Scientist: The target is acyl carrier protein: MKRSEILAEVKAMLAEFGGVDPEQVDEQTAFIADLGLDSLVLVRMTVVAEERFGVRIPDEVAWELHTVGAVVGHVEEALAERPGVADRGRR

The starting nanobody, numbered sequentially along the chain, is: EVQLVESGGGLVQPGGSLTLSCAASGSTSGIGTMAWYRQAPGKKRELVAGIDNSGSTLYMDSVKGRFTISRDNAKNSVYLQMNSLRAEDTAVYYCAAGVEVDGLIRAYWGQGTLVTVSS

Modelled complex:
Amino acid sequence: MKRSEILAEVKAMLAEFGGVDPEQVDEQTAFIADLGLDSLVLVRMTVVAEERFGVRIPDEVAWELHTVGAVVGHVEEALAERPGVADRGRR
Amino acid sequence: EVQLVESGGGLVQPGGSLTLSCAASGSTSGIGTMAWYRQAPGKKRELVAGIDNSGSTLYMDSVKGRFTISRDNAKNSVYLQMNSLRAEDTAVYYCAAGVEVDGLIRAYWGQGTLVTVSS
């Protein structure tokens, strides 16, 4: 899955759960500092991301994903490590 | 620096109840969200429930209707009332707190308290 596709899905989640305009979001956007979201929304988003992307986000990482780009980067790395991912970029 | 200490774990029969407590100490002024996680034998640690400063809550579907999270901000404490316990609730339960420092969140974790649900 391309990084740009992961970003688009994260923007969709922000629109769904955070009430955020996805057009105002880029990888540098900070969830709390820029969007005013509380940390409970961040925890919820990581649970949803695990389900939608089929990846694991360790709990200690979930609390520290402060920007949109951090979430996208973690998901990208996790997808690259999944057995049986259809992506040509194996291991 | 924040220290979290859980208590209230133990052995209980299916259908029983337990209340877990977690007290935060140290530099607690920036604590926002507090949460309970659990790790069952052979599984990865998972979220159970969370609560923010305003009292808004989040529950995983597996515990919704059976568990209630609450907090006492004056005591910097969070609680988990667990009712209708099942064998699959057996786990080490961890308290977590997110602290905002310089626009970032730093997570702190307790050492865990064991809950065993067995007849």
């Amino acid at each position: 899955m391309k990084r740009s596709e992961i970003l688009a899905e994260v923007k969709a989640m922000l629109a769904e759960f955070g009430g955020v305009d996805p057009e105002q979001v880029d990888e540098q956007t900070a969830f709390i500092a820029d969007l005013g979201l509380d940390s409970l929304v961040l925890v919820r988003m990581t649970v949803v991301a695990e389900e939608r992307f089929g990846v694991r986000i360790p709990d200690e990482v979930a609390w520290e994903l402060h920007t949109v780009g951090a979430v996208v980067g973690h998901v990208e790395e996790a997808l690259a490590e999944r057995p049986g991912v259809a992506d040509r970029g194996r291991r | 620096e924040v220290q979290l200490v859980e208590s209230g774990g133990g052995l209980v029969q299916p259908g029983g109840s337990l209340t877990l407590s977690c007290a935060a100490s140290g530099s607690t002024s920036g604590i926002g969200t507090m949460a309970w996680y659990r790790q069952a034998p052979g599984k990865k640690r998972e979220l159970v429930a969370g609560i923010d400063n305003s009292g808004s809550t989040l529950y995983m579907d597996s515990v919704k209707g059976r568990f209630t999270i609450s907090r006492d901000n004056a005591k910097n404490s969070v609680y988990l009332q667990m009712n209708s316990l099942r064998a699959e609730d057996t786990a080490v339960y961890y308290c977590a707190a997110g602290v905002e420092v310089d626009g970032l969140i730093r997570a702190y974790w307790g050492q865990g308290t064991l809950v065993t649900v067995s007849s």

Colleague: All the structures and binding effects here are computed rather than measured, so they may be mistaken.

Scientist: What's the likely effect of T33M, in the binder's CDR1?

Colleague: Likely a loss in binding. T33 hydrogen-bonds to the target's S39 and to the backbone of its L40. Methionine reaches the target's V43, but the hydrogen bonds disappear. Extra nonpolar contact seems a poor trade for a well-placed hydroxyl, even with a new salt bridge between binder K44 and target E50. The starting design remains our template.

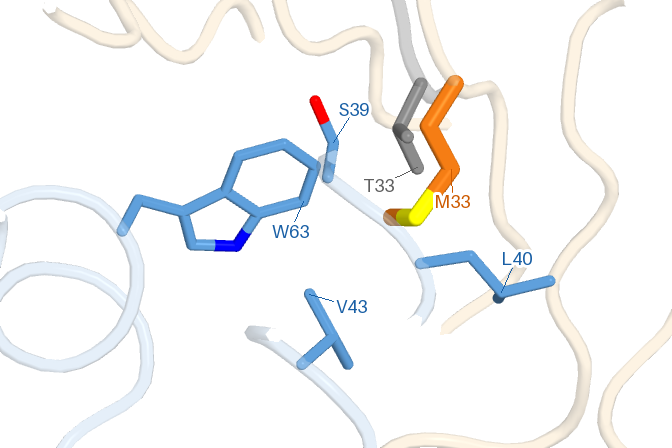
T33M beside target S39, L40, V43 and W63, with the old side chain gray, the new one orange and target residues blue. In every panel, a dashed line is a polar contact in that particular model; the discussion ignores those that don't recur across predictions.

Scientist: Rate I105E, in CDR3, as positive, negative, or null for affinity.

Colleague: Negative, most likely. I105 lies against the target's I32, S39 and H66. Glutamate keeps the backbone hydrogen bond to H66 and adds a hydrogen bond to S39, but gives up the packing with I32 and H66. This patch probably prefers a hydrocarbon to a charge that is costly to pull out of water.

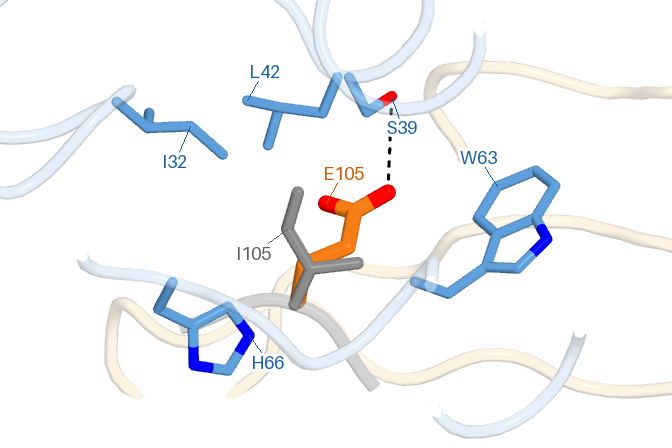
I105E with target I32, S39, L42, W63 and H66.

Scientist: How does A97T, in CDR3, compare with the template in affinity?

Colleague: It is predicted to match the template closely. Alanine and threonine both just graze the target's W63, so the added hydroxyl and methyl appear to find nothing useful to do. We keep A97.

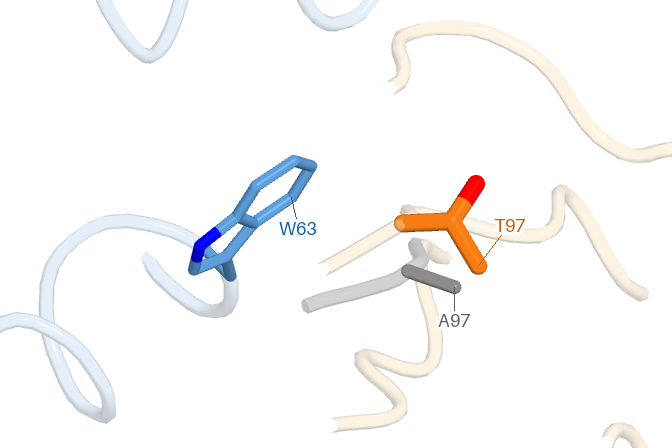
A97T beside target W63.

Scientist: What's the likely effect of S56T, in CDR2?

Colleague: Likely no real change. Serine only brushes the target's L40, while threonine, with its extra methyl, rests against it. That added contact is apparently too modest to matter, and S56 stays.

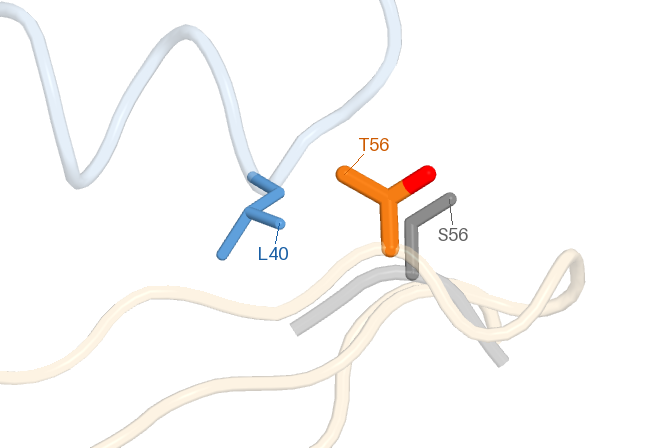
S56T beside target L40.

Scientist: Is G50I, in CDR2, positive, negative, or null for affinity?

Colleague: Strongly negative, most likely. G50 is just within reach of the target's L40. With isoleucine, the complex cannot be modelled reliably, so there are no new contacts to interpret. My inference is that a branched side chain needs more room than this position offers.

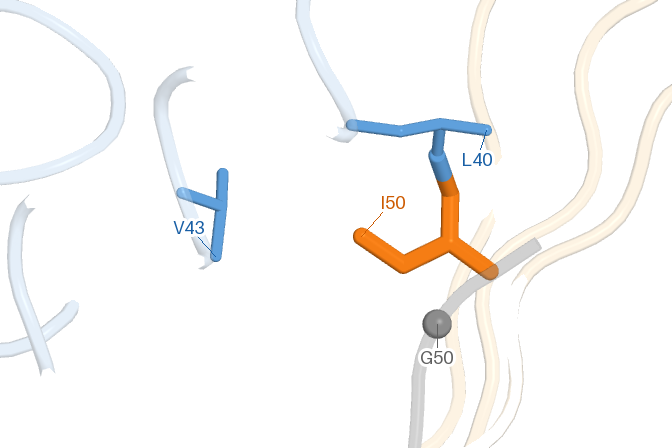
G50I with target L40 and V43.

Scientist: How does the design with A35W, in CDR1, compare with the template?

Colleague: It falls far short in predicted affinity. The small methyl of A35 sits against the target's W63, whereas the tryptophan design has no dependable bound arrangement. Aromatic rings can pack well together, but here the new ring probably competes for the space that W63 needs.

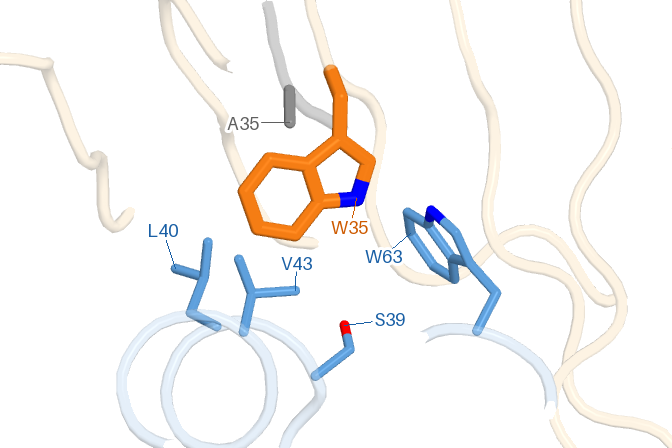
A35W with target S39, L40, V43 and W63.

Scientist: What's the likely effect of G98F, in CDR3?

Colleague: Likely a gain in binding. Glycine hardly reaches the target's W63, while phenylalanine presses against both W63 and V43, plausibly filling a hydrophobic gap between them. Elsewhere, binder K44 gains a salt bridge to target E50, and binder L47 meets target V47.

Some contacts are lost: binder T33 no longer touches W63, and binder Y37 loses its hydrogen bond to W63 and its contact with target D59. The new packing seems to outweigh these, and G98F joins the template.

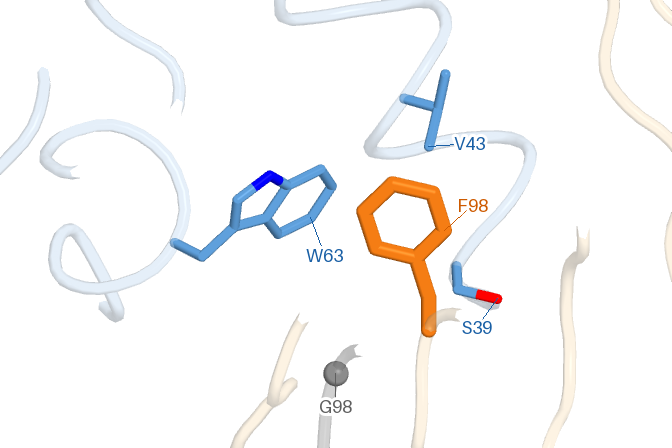
G98F with target S39, V43 and W63.

Scientist: Rate D52N, in CDR2, as positive, negative, or null for affinity.

Colleague: Positive, most likely. D52 puts a negative charge close to the target's D38, which is also negative. Asparagine is about the same size but neutral, and its amide hydrogen-bonds to D38 while contact with target L40 is preserved. The substitution appears to turn a repulsion into an attraction. The template is now D52N/G98F.

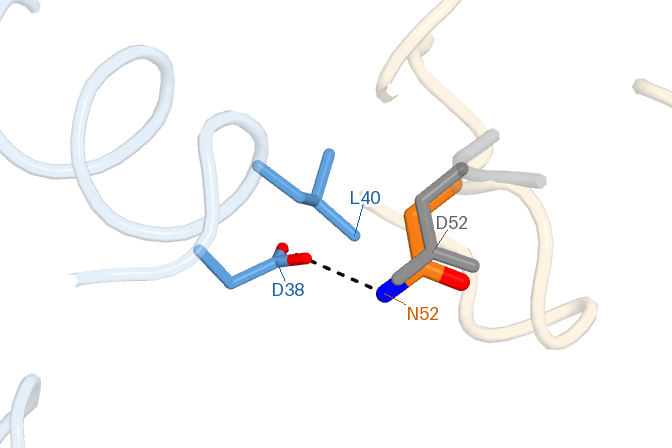
D52N with target D38 and L40.

Scientist: How does L104I, in CDR3, compare with that template?

Colleague: It is predicted to outperform it. Leucine and isoleucine both lie against the target's H66, so the contacts don't explain the gain. Moving the branch closer to the backbone might subtly alter the loop's shape, but that is a guess. The template becomes D52N/G98F/L104I.

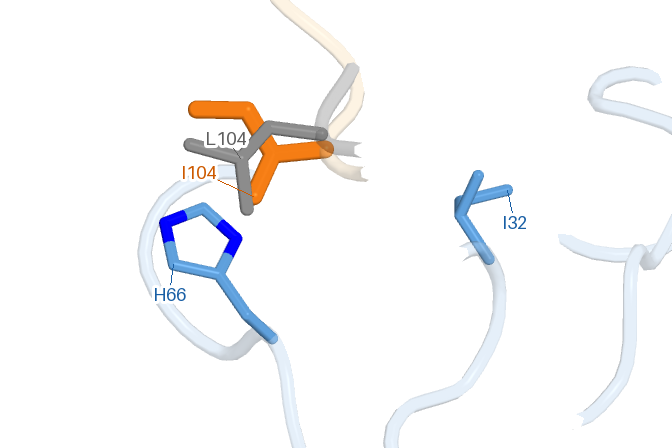
L104I with target I32 and H66.

Scientist: What's the likely effect of F98I, in CDR3?

Colleague: Likely a large loss in binding. Phenylalanine spans the target's V43 and W63. Isoleucine retains W63 and touches target S39, but no longer reaches V43. Glycine also lacks that contact, which suggests that the reach and flat face of the ring matter beyond simply being hydrophobic. F98 stays.

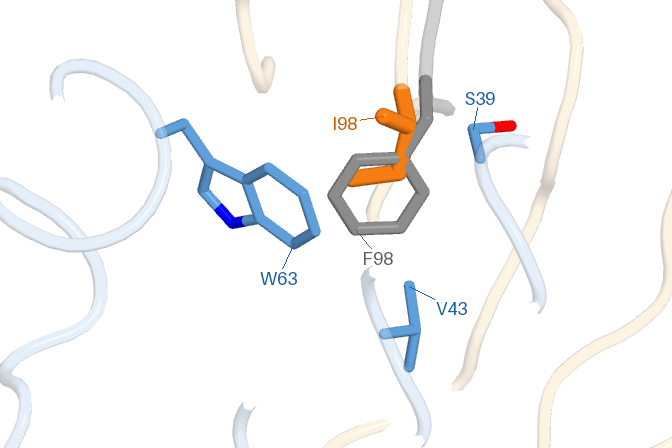
F98I with target S39, V43 and W63.

Scientist: Would you rate G103K, in CDR3, as positive, negative, or null for affinity?

Colleague: Null, most likely. Glycine skims the target's I32 and A33, and lysine leans on A33 without forming a salt bridge. There seems to be room for a long side chain but little reward for it, so we keep G103.

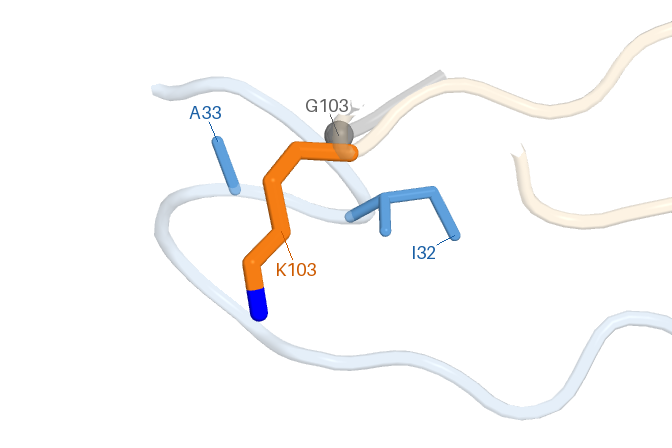
G103K with target I32 and A33.

Scientist: How does T57F, in CDR2, compare with the template in affinity?

Colleague: The two are expected to bind about equally well. Threonine makes only glancing contact with the target's L40, and phenylalanine does no more. A large hydrophobic ring presumably adds little unless it has a surface to cover. T57 stays.

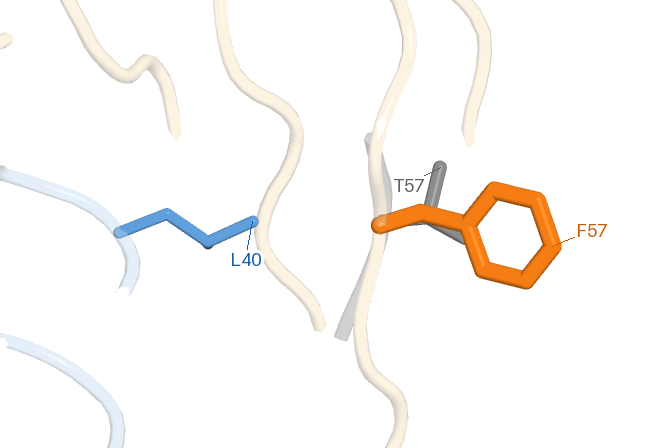
T57F beside target L40.

Scientist: What's the likely effect of A107I, in CDR3?

Colleague: Likely a loss in binding. Both alanine and isoleucine sit against the target's W63, so the contacts alone don't account for it. Alanine may already fill the available space, leaving the larger side chain to crowd the tryptophan or strain the loop.

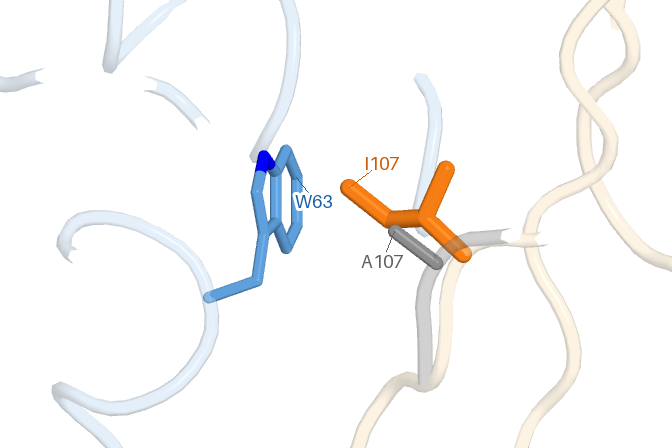
A107I beside target W63.

Scientist: Rate S56E, in CDR2, as positive, negative, or null for affinity.

Colleague: Null, most likely. Like serine, glutamate scarcely meets the target's L40, and it gains no charged partner. Taken with the threonine design, this suggests a tolerant position at the rim of the interface. The template keeps S56.

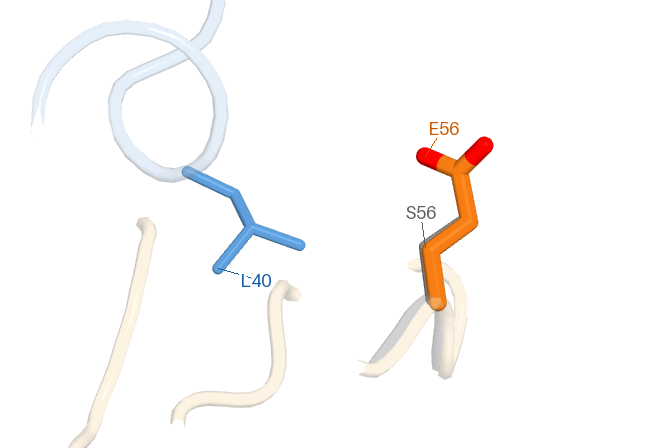
S56E beside target L40.

Scientist: How does L58Q, in CDR2, compare with the template?

Colleague: It falls short in predicted affinity. Leucine rests against the target's L40 and R44. Glutamine touches both as well, but its polar amide is probably a poorer match for L40 and the hydrocarbon stem of R44. The binder's M60 also loses contact with target V47, which may contribute.

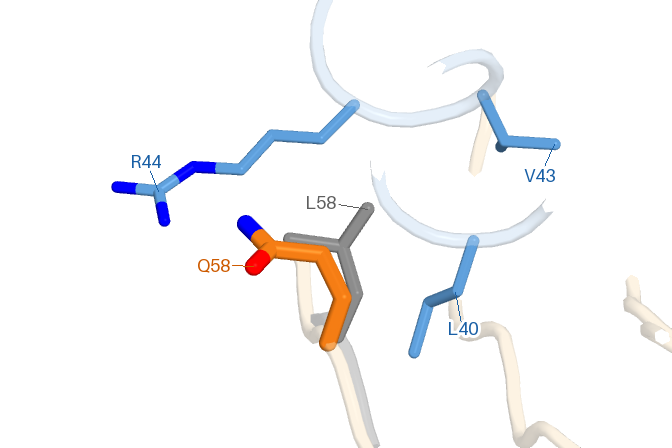
L58Q with target L40, V43 and R44.

Scientist: What's the likely effect of G50V, in CDR2?

Colleague: Likely a large loss in binding. Where glycine only grazes the target's L40, valine packs against L40 and V43. However, binder T33 loses its backbone hydrogen bond to target S39, and binder L58 comes away from L40. Since isoleucine also fares badly, I infer that bulk here wedges the surfaces apart, making local contacts at the expense of neighbouring ones.

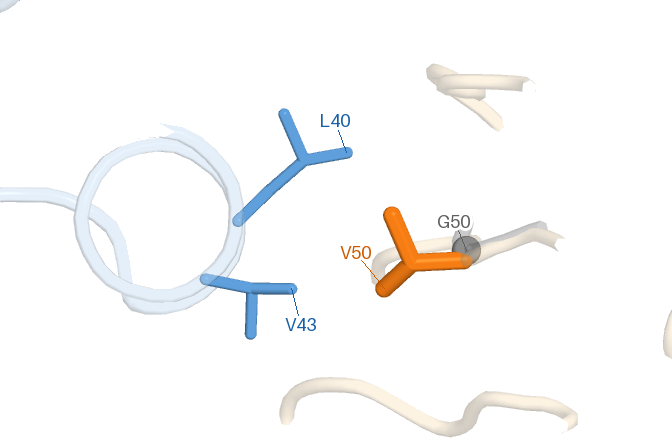
G50V with target L40 and V43.

Scientist: Which design is best overall?

Colleague: D52N/G98F/L104I, which is predicted to bind far better than the starting nanobody and has a confidently modelled interface. Its sequence is: EVQLVESGGGLVQPGGSLTLSCAASGSTSGIGTMAWYRQAPGKKRELVAGINNSGSTLYMDSVKGRFTISRDNAKNSVYLQMNSLRAEDTAVYYCAAFVEVDGIIRAYWGQGTLVTVSS

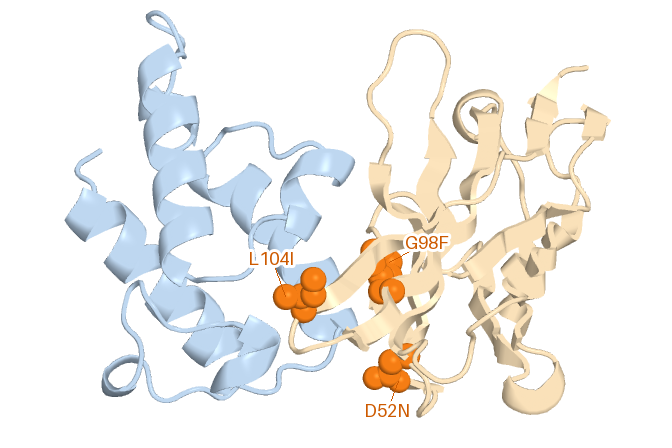
The whole final complex, with the target pale blue, the binder pale orange and the D52N/G98F/L104I side chains as orange spheres.

Scientist: So what does this target want from a binder?

Colleague: The predictions favor closely fitted hydrophobic side chains over its helices. On the binder, that means an aromatic ring at 98 spanning target V43 and W63, leucine at 58 against target L40 and R44, and isoleucines at 104 and 105 against target H66 and I32, respectively.

They also favor matched polar groups: binder T33 hydrogen-bonding to target S39 and the L40 backbone, and a neutral amide at 52 facing target D38. In the modelled complex, the binder's framework contributes too, with L47 and M60 covering target V47, and K44 and R45 forming salt bridges to target E50 and D59, although no substitution tests those positions.

The predictions argue against bulk at binder A35, G50 and A107, negative charge at 52 or 105, and trading T33's hydroxyl or F98's ring for an aliphatic side chain. The substitutions at 56, 57, 97 and 103 make little predicted difference. Added size is favored where it appears to fill a gap, and small residues where the surfaces already seem to fit tightly.